Scientist: The target is bacterial small ribosomal subunit protein bS6: MKAYECMVLVDPTFNEADVEKIIVKVEEQIQKSGNVLDTTNRWGKRKLSYEIKKVNEAYYVLFNYKANTQFNVELDKSLKFTNGVLRHMIIASYVEKKKAPAKAMQAM

The starting antibody Fv is: VH: QVQLLESGAVLARPGTSVKISCKASGFDIKFYFTHWVKQRPGQGLEWIGGNFPEMGLTMYDPKFQGRVTITADTSTSTVFMELSSLRSEDTAVYYCARRDSYYSHYWGQGTLVTVSS VL: DIQMTQSPSSLSASVGDRVTITCKASQDIHDYVSWYQQKPEKAPKSLIYYADVLSDGVPSRFSGSGSGTDYTLTISSLQPEDFATYYCLQNYNLEYTFGGGTKVEIK

The two are predicted to dock like this:
């Protein structure tokens, strides 16, 4: 498994409930596939420095998760066909945290 | 390997402008948020702002709003920070840094700006 | 805006001492904290990221710990090259915020 971040820009005309539905959908997709969802960070509504699909602001959400590469193909496709998603981007993080706690190893 | 190389030191007069460059290699600046950070002599680190070209984001700390302009030239893999109406308190080292949620190693070497009256 | 309160602001220590530096965040930052070492006239050097992951090439005497709002950098046995200023950084938010720094000086 590798660590990834997925940034999603949502149409600013969506209300909070509809944005939350998109967020929950992504979280559920990650969790269903045996992946690890580390955090969901709602950066909120922010101005765009240029227009995207004729809007000048967007709601930003960042997902940090661990998965295999095949899952990202599925997530990318799902987001491309999700109404209200203006843009998304999945990038790999360089270094996966790996630290085995000595006492936890003994307890197992 | 990821590297950020900043432009050379600048000596400037009060009331003028300075434009600092931050050239990236080993990654495409289009797909990353690049931070700018200020450090006055003998003092701590202070966030100025940053930009994220592909995701349409440019942000400034309110203390710098109106005097700082952050831009990018993705064809040369270079981010710029321009600071106008320079004051003596703008004498500082200015760093660029690439954002990453987990890994936060990628800083430029710093650009000293000296504003002399 | 997330505030990072770092303590102490300075300390004096001898080679071989155990040194502990703390940062407290104004809200839960979910382990998105990094620790930097800075020597005079040099850029900050990453020591620890994601609360407790050692950066490449950093000696194992450095370690990070904590969760939620409270995070700690520990140097288990201080070496001559470790006299420097140390900063914490939260990178949970897009807007970075830094602790005020801890200057570690020779006793």
């Amino acid at each position: 498994m590798k660590a990834y971040e997925c940034m999603v820009l949502v149409d600013p005309t969506f209300n909070e409930a509809d944005v939350e539905k998109i967020i929950v959908k992504v979280e559920e997709q990650i969790q269903k596939s045996g992946n690890v969802l580390d955090t969901t960070n709602r950066w909120g509504k922010r101005k765009l420095s240029y227009e995207i699909k004729k809007v000048n602001e967007a709601y930003y959400v960042l997902f940090n998760y661990k998965a295999n590469t095949q899952f990202n193909v599925e997530l990318d496709k799902s987001l491309k066909f999700t109404n209200g998603v203006l843009r998304h981007m999945i990038i790999a993080s360089y270094v996966e945290k790996k630290k085995a706690p000595a006492k936890a190893m003994q307890a197992m | 390997q990821v590297q950020l190389l900043e432009s050379g030191a600048v000596l400037a007069r009060p009331g003028t402008s300075v434009k600092i460059s931050c050239k990236a290699s080993g990654f495409d600046i289009k797909f990353y948020f690049t931070h700018w950070v200020k450090q006055r002599p003998g003092q701590g680190l202070e966030w100025i702002g940053g930009n994220f070209p592909e995701m349409g984001l440019t942000m400034y700390d309110p203390k710098f709003q109106g005097r700082v302009t952050i831009t990018a030239d993705t064809s040369t893999s270079t981010v710029f920070m321009e600071l106008s109406s320079l004051r003596s308190e703008d004498t500082a080292v200015y760093y660029c840094a690439r954002r990453d949620s987990y890994y936060s190693h990628y800083w430029g070497q710093g650009t000293l700006v000296t504003v002399s009256s | 805006d997330i505030q990072m309160t770092q303590s102490p602001s300075s300390l004096s220590a001898s080679v071989g001492d155990r040194v502990t530096i703390t940062c407290k965040a104004s809200q839960d930052i979910h382990d998105y904290v990094s620790w930097y070492q800075q020597k005079p006239e040099k850029a900050p050097k990453s020591l620890i990221y994601y609360a407790d992951v050692l950066s490449d090439g950093v000696p194992s005497r450095f370690s990070g710990s904590g969760s939620g709002t409270d995070y700690t950098l520990t140097i288990s046995s201080l070496q001559p090259e470790d006299f420097a200023t140390y900063y914490c950084l939260q990178n949970y938010n897009l807007e970075y915020t830094f602790g005020g720094g801890t200057k570690v000086e020779i006793k």

Colleague: Every structure and outcome here comes from a prediction, with nothing measured in a lab.

Scientist: Numbering each chain sequentially, with H: for heavy, L: for light and no prefix for the target, what does H:S101H+L:Y50D do?

Colleague: H:S101 in CDR-H3 hydrogen-bonds to E5 and N64, while L:Y50 in CDR-L2 grazes D38. Predicted affinity is lower. The histidine loses both bonds, the aspartate makes no lasting contact, and the neighboring CDR-H3 tyrosines lose some packing. Histidine may fit this polar site poorly.

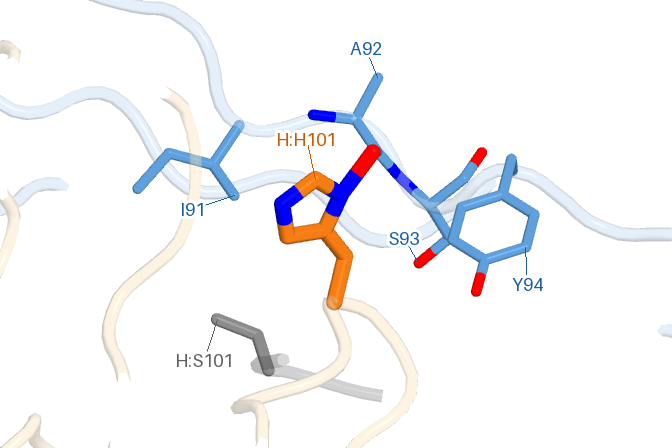
H:S101H near I91, A92, S93 and Y94, with the old binder overlaid on the new pose, the old side chain gray, the new one orange and the target blue. The close-ups each come from a single predicted structure, whose polar contacts are dashed; the text goes by what most predictions agree on, which may be fewer bonds.

Scientist: What about H:S101T+L:Y49D+L:Y92D?

Colleague: Besides the serine, this replaces framework L:Y49, which brushes V95, and L:Y92 in CDR-L3, which packs on N41 and bonds to it through the backbone. Computed binding is about unchanged. The pose shifts: H:T101 lies against I91 and A92, L:D92's backbone bonds to N64, and L:D49 sits free. Gains and losses may cancel, so the start remains the reference, the design to beat.

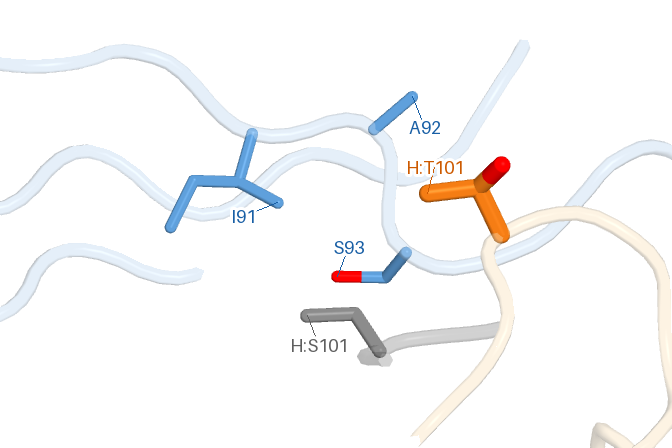
H:S101T beside I91, A92 and S93, with the old binder overlaid on the new pose.

Scientist: And L:Y32F alone?

Colleague: This CDR-L1 tyrosine packs against T39 and hydrogen-bonds to it. Predicted affinity is higher, making this the reference. Phenylalanine keeps the T39 packing and adds N64, while H:S101 loses its bond to N64. The ring apparently matters more than the hydroxyl, which can be costly to pull out of water.

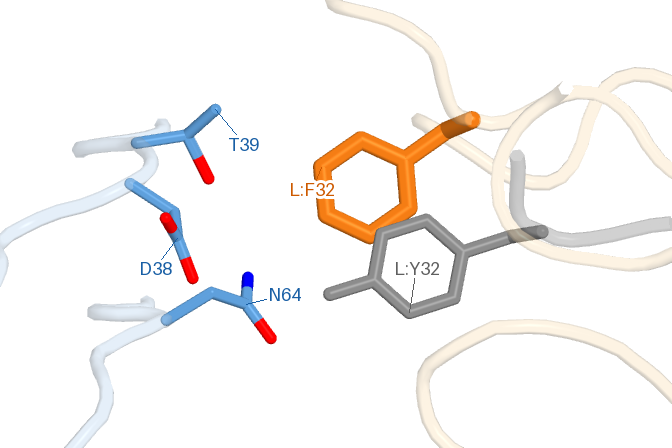
L:Y32F with D38, T39 and N64.

Scientist: How does H:L57F+H:S101H+H:Y102F fare?

Colleague: H:L57 in CDR-H2 rests on R46 and Y60, H:S101 now bonds to E5 and S93, and H:Y102 packs on A3 and S93. Computed binding goes down sharply. No reliable pose emerges, so contacts cannot explain the drop.

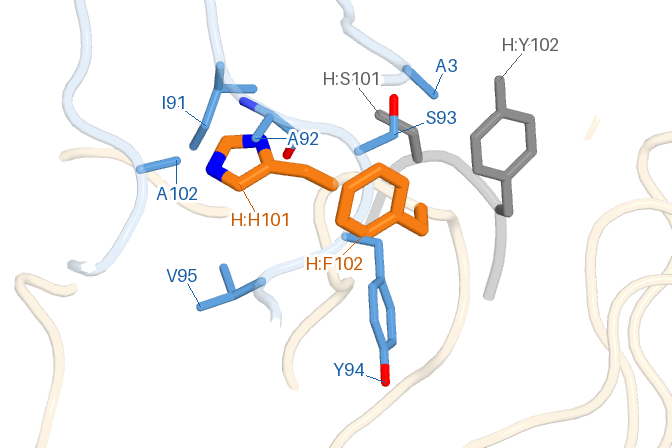
H:Y102F and H:S101H overlaid on the earlier pose, near A3 and I91 through V95.

Scientist: What happens with H:F52V+H:E54T?

Colleague: In CDR-H2, H:F52 covers M7 and M89. H:E54 has a salt bridge with R87 and backbone bonds to Y50 and R87. The pair lowers predicted affinity. Valine reaches only M89, and threonine keeps the backbone bonds and gains Q106 but loses the salt bridge. Either loss could be responsible.

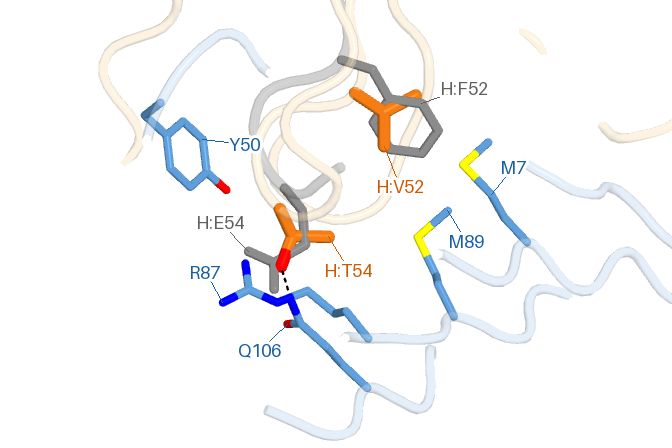
H:E54T and H:F52V with M7, Y50, R87, M89 and Q106.

Scientist: And H:L57W+H:S101H?

Colleague: Again these are the leucine on R46 and Y60 and the serine bonded to E5 and S93. Predicted affinity is far lower, with no trustworthy pose. Both steps combining this histidine with an aromatic at H:57 end that way, which suggests crowding without singling out a position.

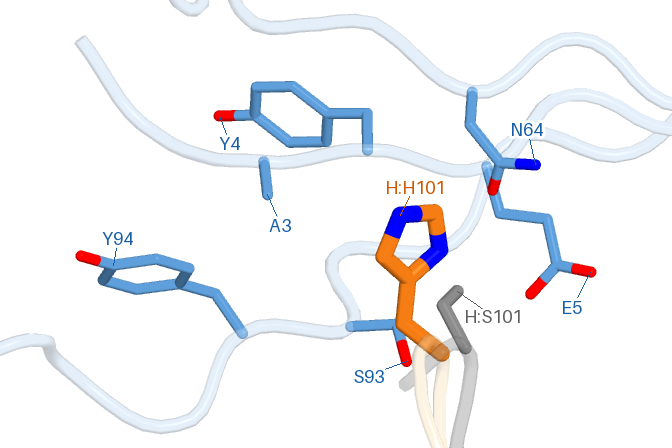
H:S101H with A3, Y4, E5, N64, S93 and Y94.

Scientist: What does H:G26K+H:R99G change?

Colleague: H:G26 in CDR-H1 has no stable target contact, whereas H:R99 in CDR-H3 forms a salt bridge with E5. Computed binding goes down steeply. Neither new residue engages the target, and the acidic H:D100 now sits near E5. Trading attraction for repulsion is the likely cause, though both mutations could also alter loop shape.

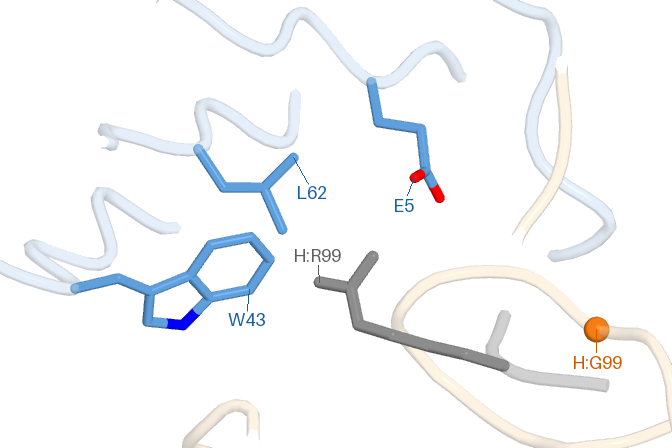
H:R99G with E5, W43 and L62.

Scientist: How about H:G56M+H:S101N?

Colleague: H:G56 in CDR-H2 bonds to S49 through its backbone, and H:S101 to E5 and S93. The result is lower predicted affinity. Methionine keeps the S49 bonds and packs on L48, Y50, I52 and R87, but H:P53 and H:E54 lose their backbone bonds to Y50. Its bulk may displace the loop. Asparagine also gives up the hydrogen bond to E5.

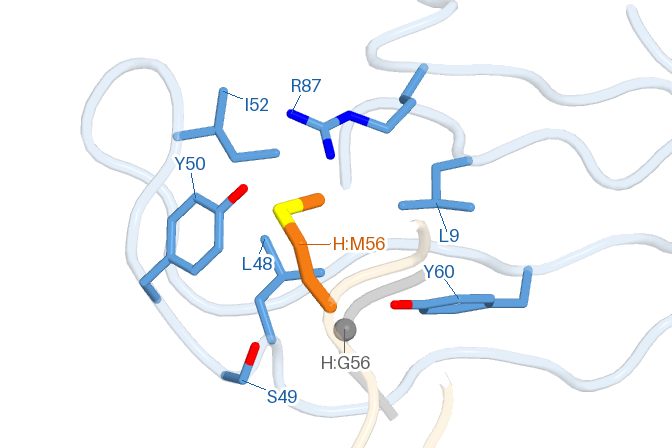
H:G56M among L9, L48, S49, Y50, I52, Y60 and R87.

Scientist: What comes of H:F52L+H:T58Y+H:R98Y?

Colleague: H:F52 lies on M7 and M89, H:T58 skims S49, and H:R98 has no regular target partner. Computed binding goes down. Leucine still reaches both methionines, H:Y58 packs on S49, and H:Y98 grazes S93 and Y94. The pose shifts and H:L57 leaves R46, but the contacts give no clear cause.

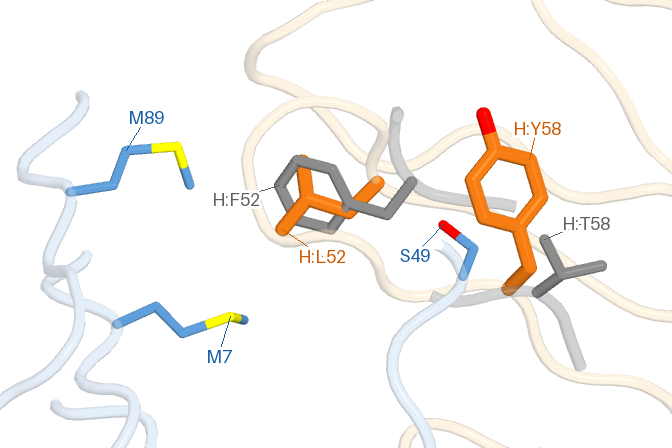
H:F52L and H:T58Y with M7, S49 and M89.

Scientist: And H:Y102D by itself?

Colleague: The tyrosine sits against A3 and S93. Predicted affinity comes out lower. Aspartate touches Y94 instead, in a shifted pose. A short, charged side chain probably cannot replace the ring's broad packing surface.

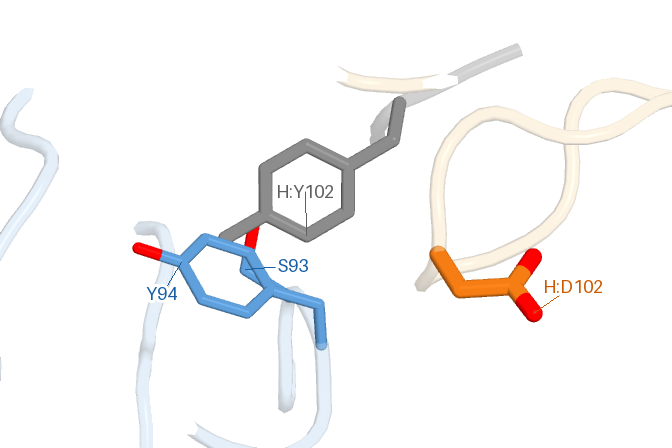
H:Y102D near S93 and Y94, with the old binder overlaid on the new pose.

Scientist: What about H:G56N?

Colleague: This is the glycine with backbone bonds to S49. Computed binding goes down a long way. Asparagine only brushes L48, Y60 and R87, the S49 bonds vanish, and so do the neighbors' bonds to Y50. A polar group of this size seems to disrupt the backbone pairing without offering useful packing.

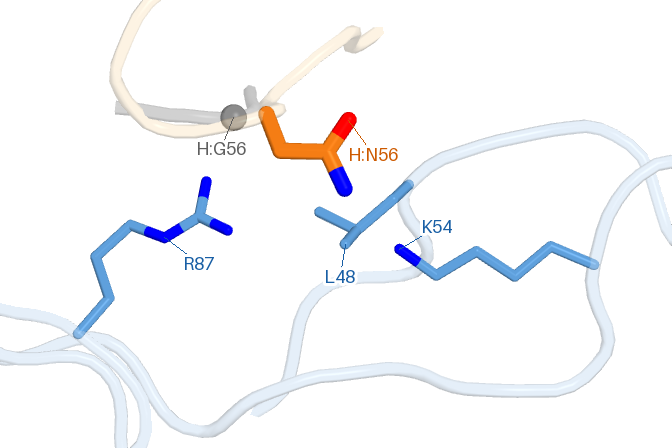
H:G56N near L48, K54 and R87, with the old binder overlaid on the new pose.

Scientist: How does L:Y50R+L:E95D compare?

Colleague: L:Y50 lightly touches D38 and K66, and L:E95 in CDR-L3 has a salt bridge with R46. Predicted affinity stays roughly level, so the reference stands. Arginine pairs with D38, although near the positive K66, while the shorter aspartate loses R46. One salt bridge may simply replace another.

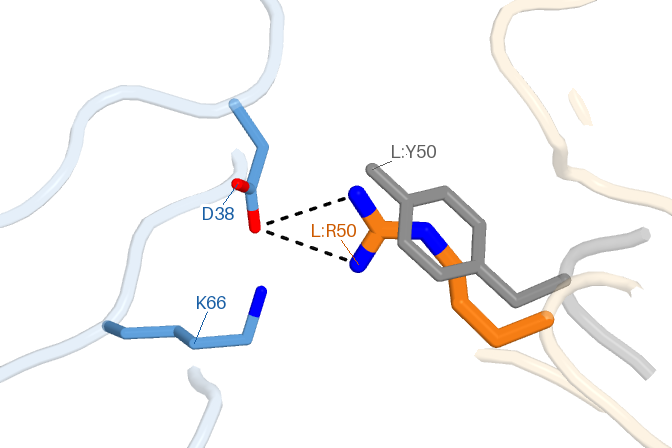
L:Y50R with D38 and K66.

Scientist: And H:D100F+L:N93S?

Colleague: H:D100 has no lasting target contact in the reference, and L:N93 in CDR-L3 hydrogen-bonds to N41. Here computed binding goes down. Phenylalanine gains packing on S93 and Y94, but serine loses N41 and just grazes W43. The lost bond or a changed CDR-H3 shape might outweigh the added packing.

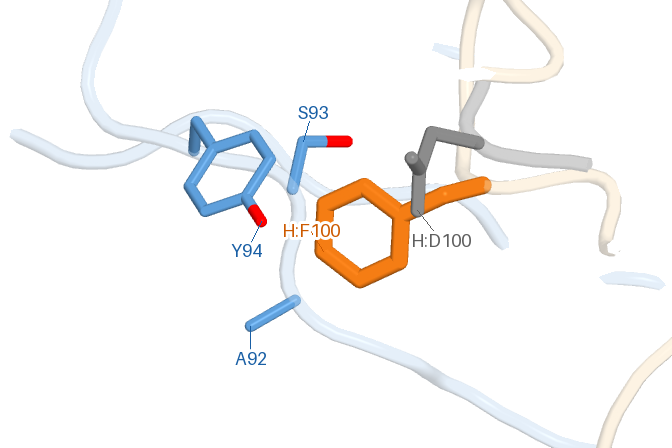
H:D100F with A92, S93 and Y94.

Scientist: What does H:M55F+L:Y92L+L:E95S do?

Colleague: H:M55 in CDR-H2 nestles among M7, L9, R87, H88 and M89, L:Y92 holds N41, and L:E95 pairs with R46. Predicted affinity is much lower. Phenylalanine keeps the methionine's partners, but leucine moves to T39 and serine loses the salt bridge. The light-chain losses are plausible causes, though a rigid ring might also strain the pocket.

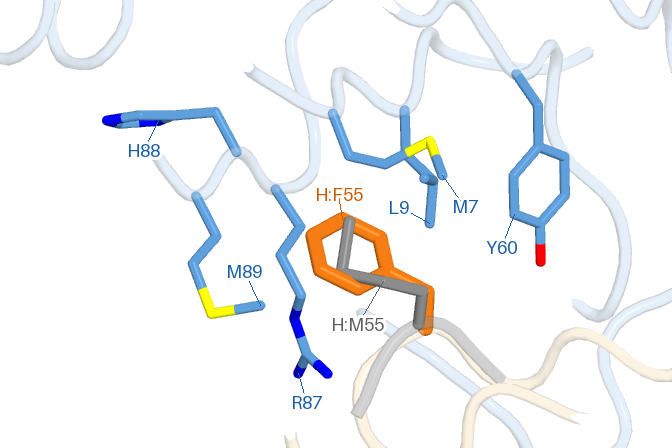
H:M55F among M7, L9, Y60, R87, H88 and M89.

Scientist: What about H:F31Q+H:Y102D+L:Y92T?

Colleague: These rings pack on the target: H:F31 in CDR-H1 on M89, H:Y102 on A3 and S93, and L:Y92 on N41. Computed binding goes down. Glutamine and aspartate make only glancing contacts, threonine's backbone bonds to N64, and the shifted pose loses the L:E95 salt bridge. H:Y102D is unfavorable alone, so the others' share is unclear.

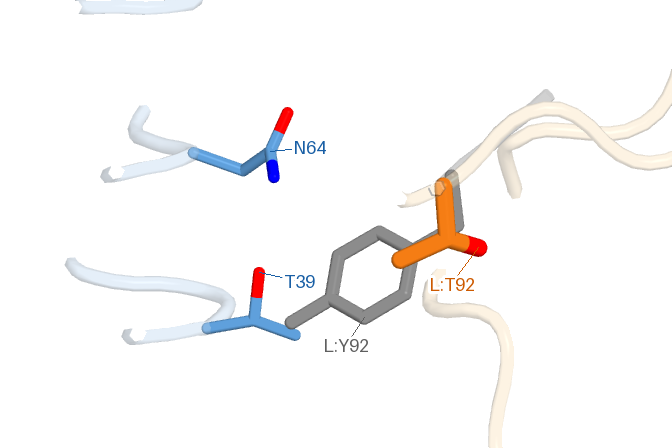
L:Y92T near T39 and N64, with the old binder overlaid on the new pose.

Scientist: And L:F32L+L:L94P?

Colleague: L:F32 rests on T39 and N64, and L:L94 in CDR-L3 on W43. Computed binding goes up, and this becomes the reference. L:L32 merely brushes N41, but proline packs on both W43 and R46, and H:L57 also reaches W43. Proline may stiffen the loop in a useful shape, though its effect is not isolated.

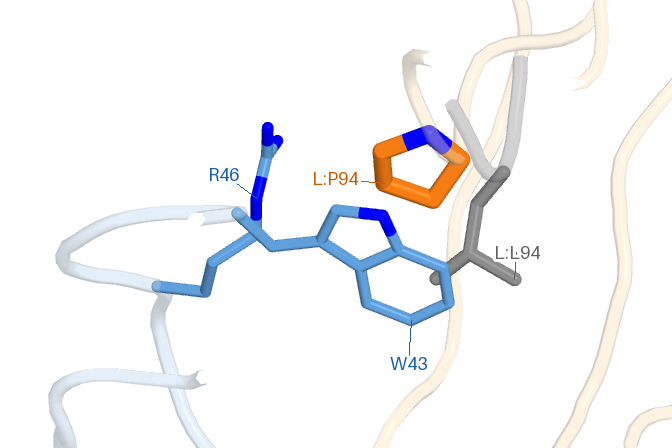
L:L94P with W43 and R46.

Scientist: What happens with H:G56A+L:L32F+L:N93G?

Colleague: H:G56 has its backbone bonds to S49, while L:L32 grazes N41 and L:N93 now only skims W43. Predicted affinity is higher, so all three are kept. Alanine preserves the S49 bonds, adds a backbone bond to Y60 and packs on L48, Y50 and I52. Phenylalanine regains T39 and N64, and L:G93 still skims W43. A methyl group seems to fit where methionine and asparagine disturb the loop, but the credit cannot be divided.

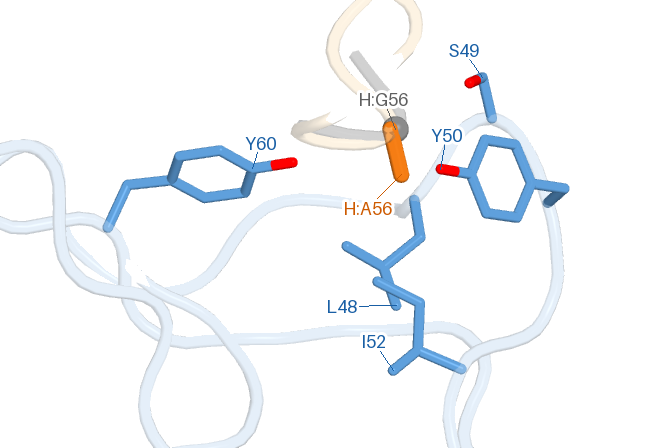
H:G56A with L48, S49, Y50, I52 and Y60.

Scientist: Which design is best overall?

Colleague: That last one, with a confidently modelled interface and far higher predicted affinity than the start. It carries H:G56A+L:Y32F+L:N93G+L:L94P: VH: QVQLLESGAVLARPGTSVKISCKASGFDIKFYFTHWVKQRPGQGLEWIGGNFPEMALTMYDPKFQGRVTITADTSTSTVFMELSSLRSEDTAVYYCARRDSYYSHYWGQGTLVTVSS VL: DIQMTQSPSSLSASVGDRVTITCKASQDIHDFVSWYQQKPEKAPKSLIYYADVLSDGVPSRFSGSGSGTDYTLTISSLQPEDFATYYCLQNYGPEYTFGGGTKVEIK

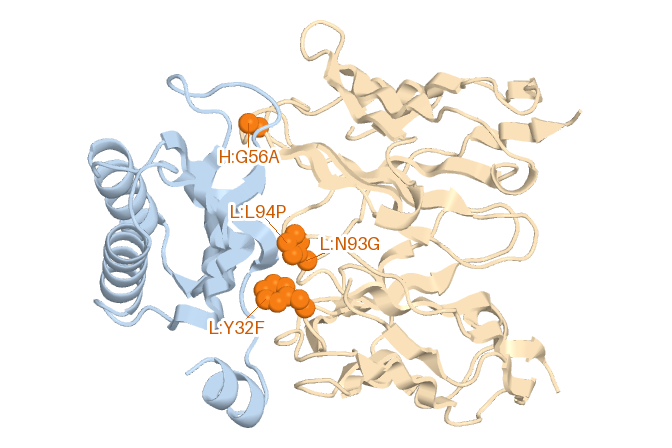
The final complex, with the target pale blue, the binder pale orange and side chains that differ from the start as orange spheres.

Scientist: So what does this target want from a binder?

Colleague: The predictions favor hydrophobic side chains on the strand surface around M7 and M89, supplied by H:F31, H:F52 and H:M55. Beside it, CDR-H2 keeps backbone bonds to S49 and Y50, with a very small residue at H:56, alanine in the best design. H:L57 and L:P94 cover W43. Aromatic rings suit H:102 near S93, L:92 on N41 and L:32 on T39 and N64, where phenylalanine beats tyrosine. H:R99 supplies a positive partner for E5 and L:E95 a negative one for R46.

The predictions disfavor asparagine at H:56 and aspartate at H:102. With less certainty, because the mutations come in groups, they also argue against methionine at H:56, histidine at H:101, aromatics at H:57, smaller residues at H:52 and removing a salt bridge without a replacement. Extra packing appears to be a poor trade when it costs the CDR-H2 backbone bonds.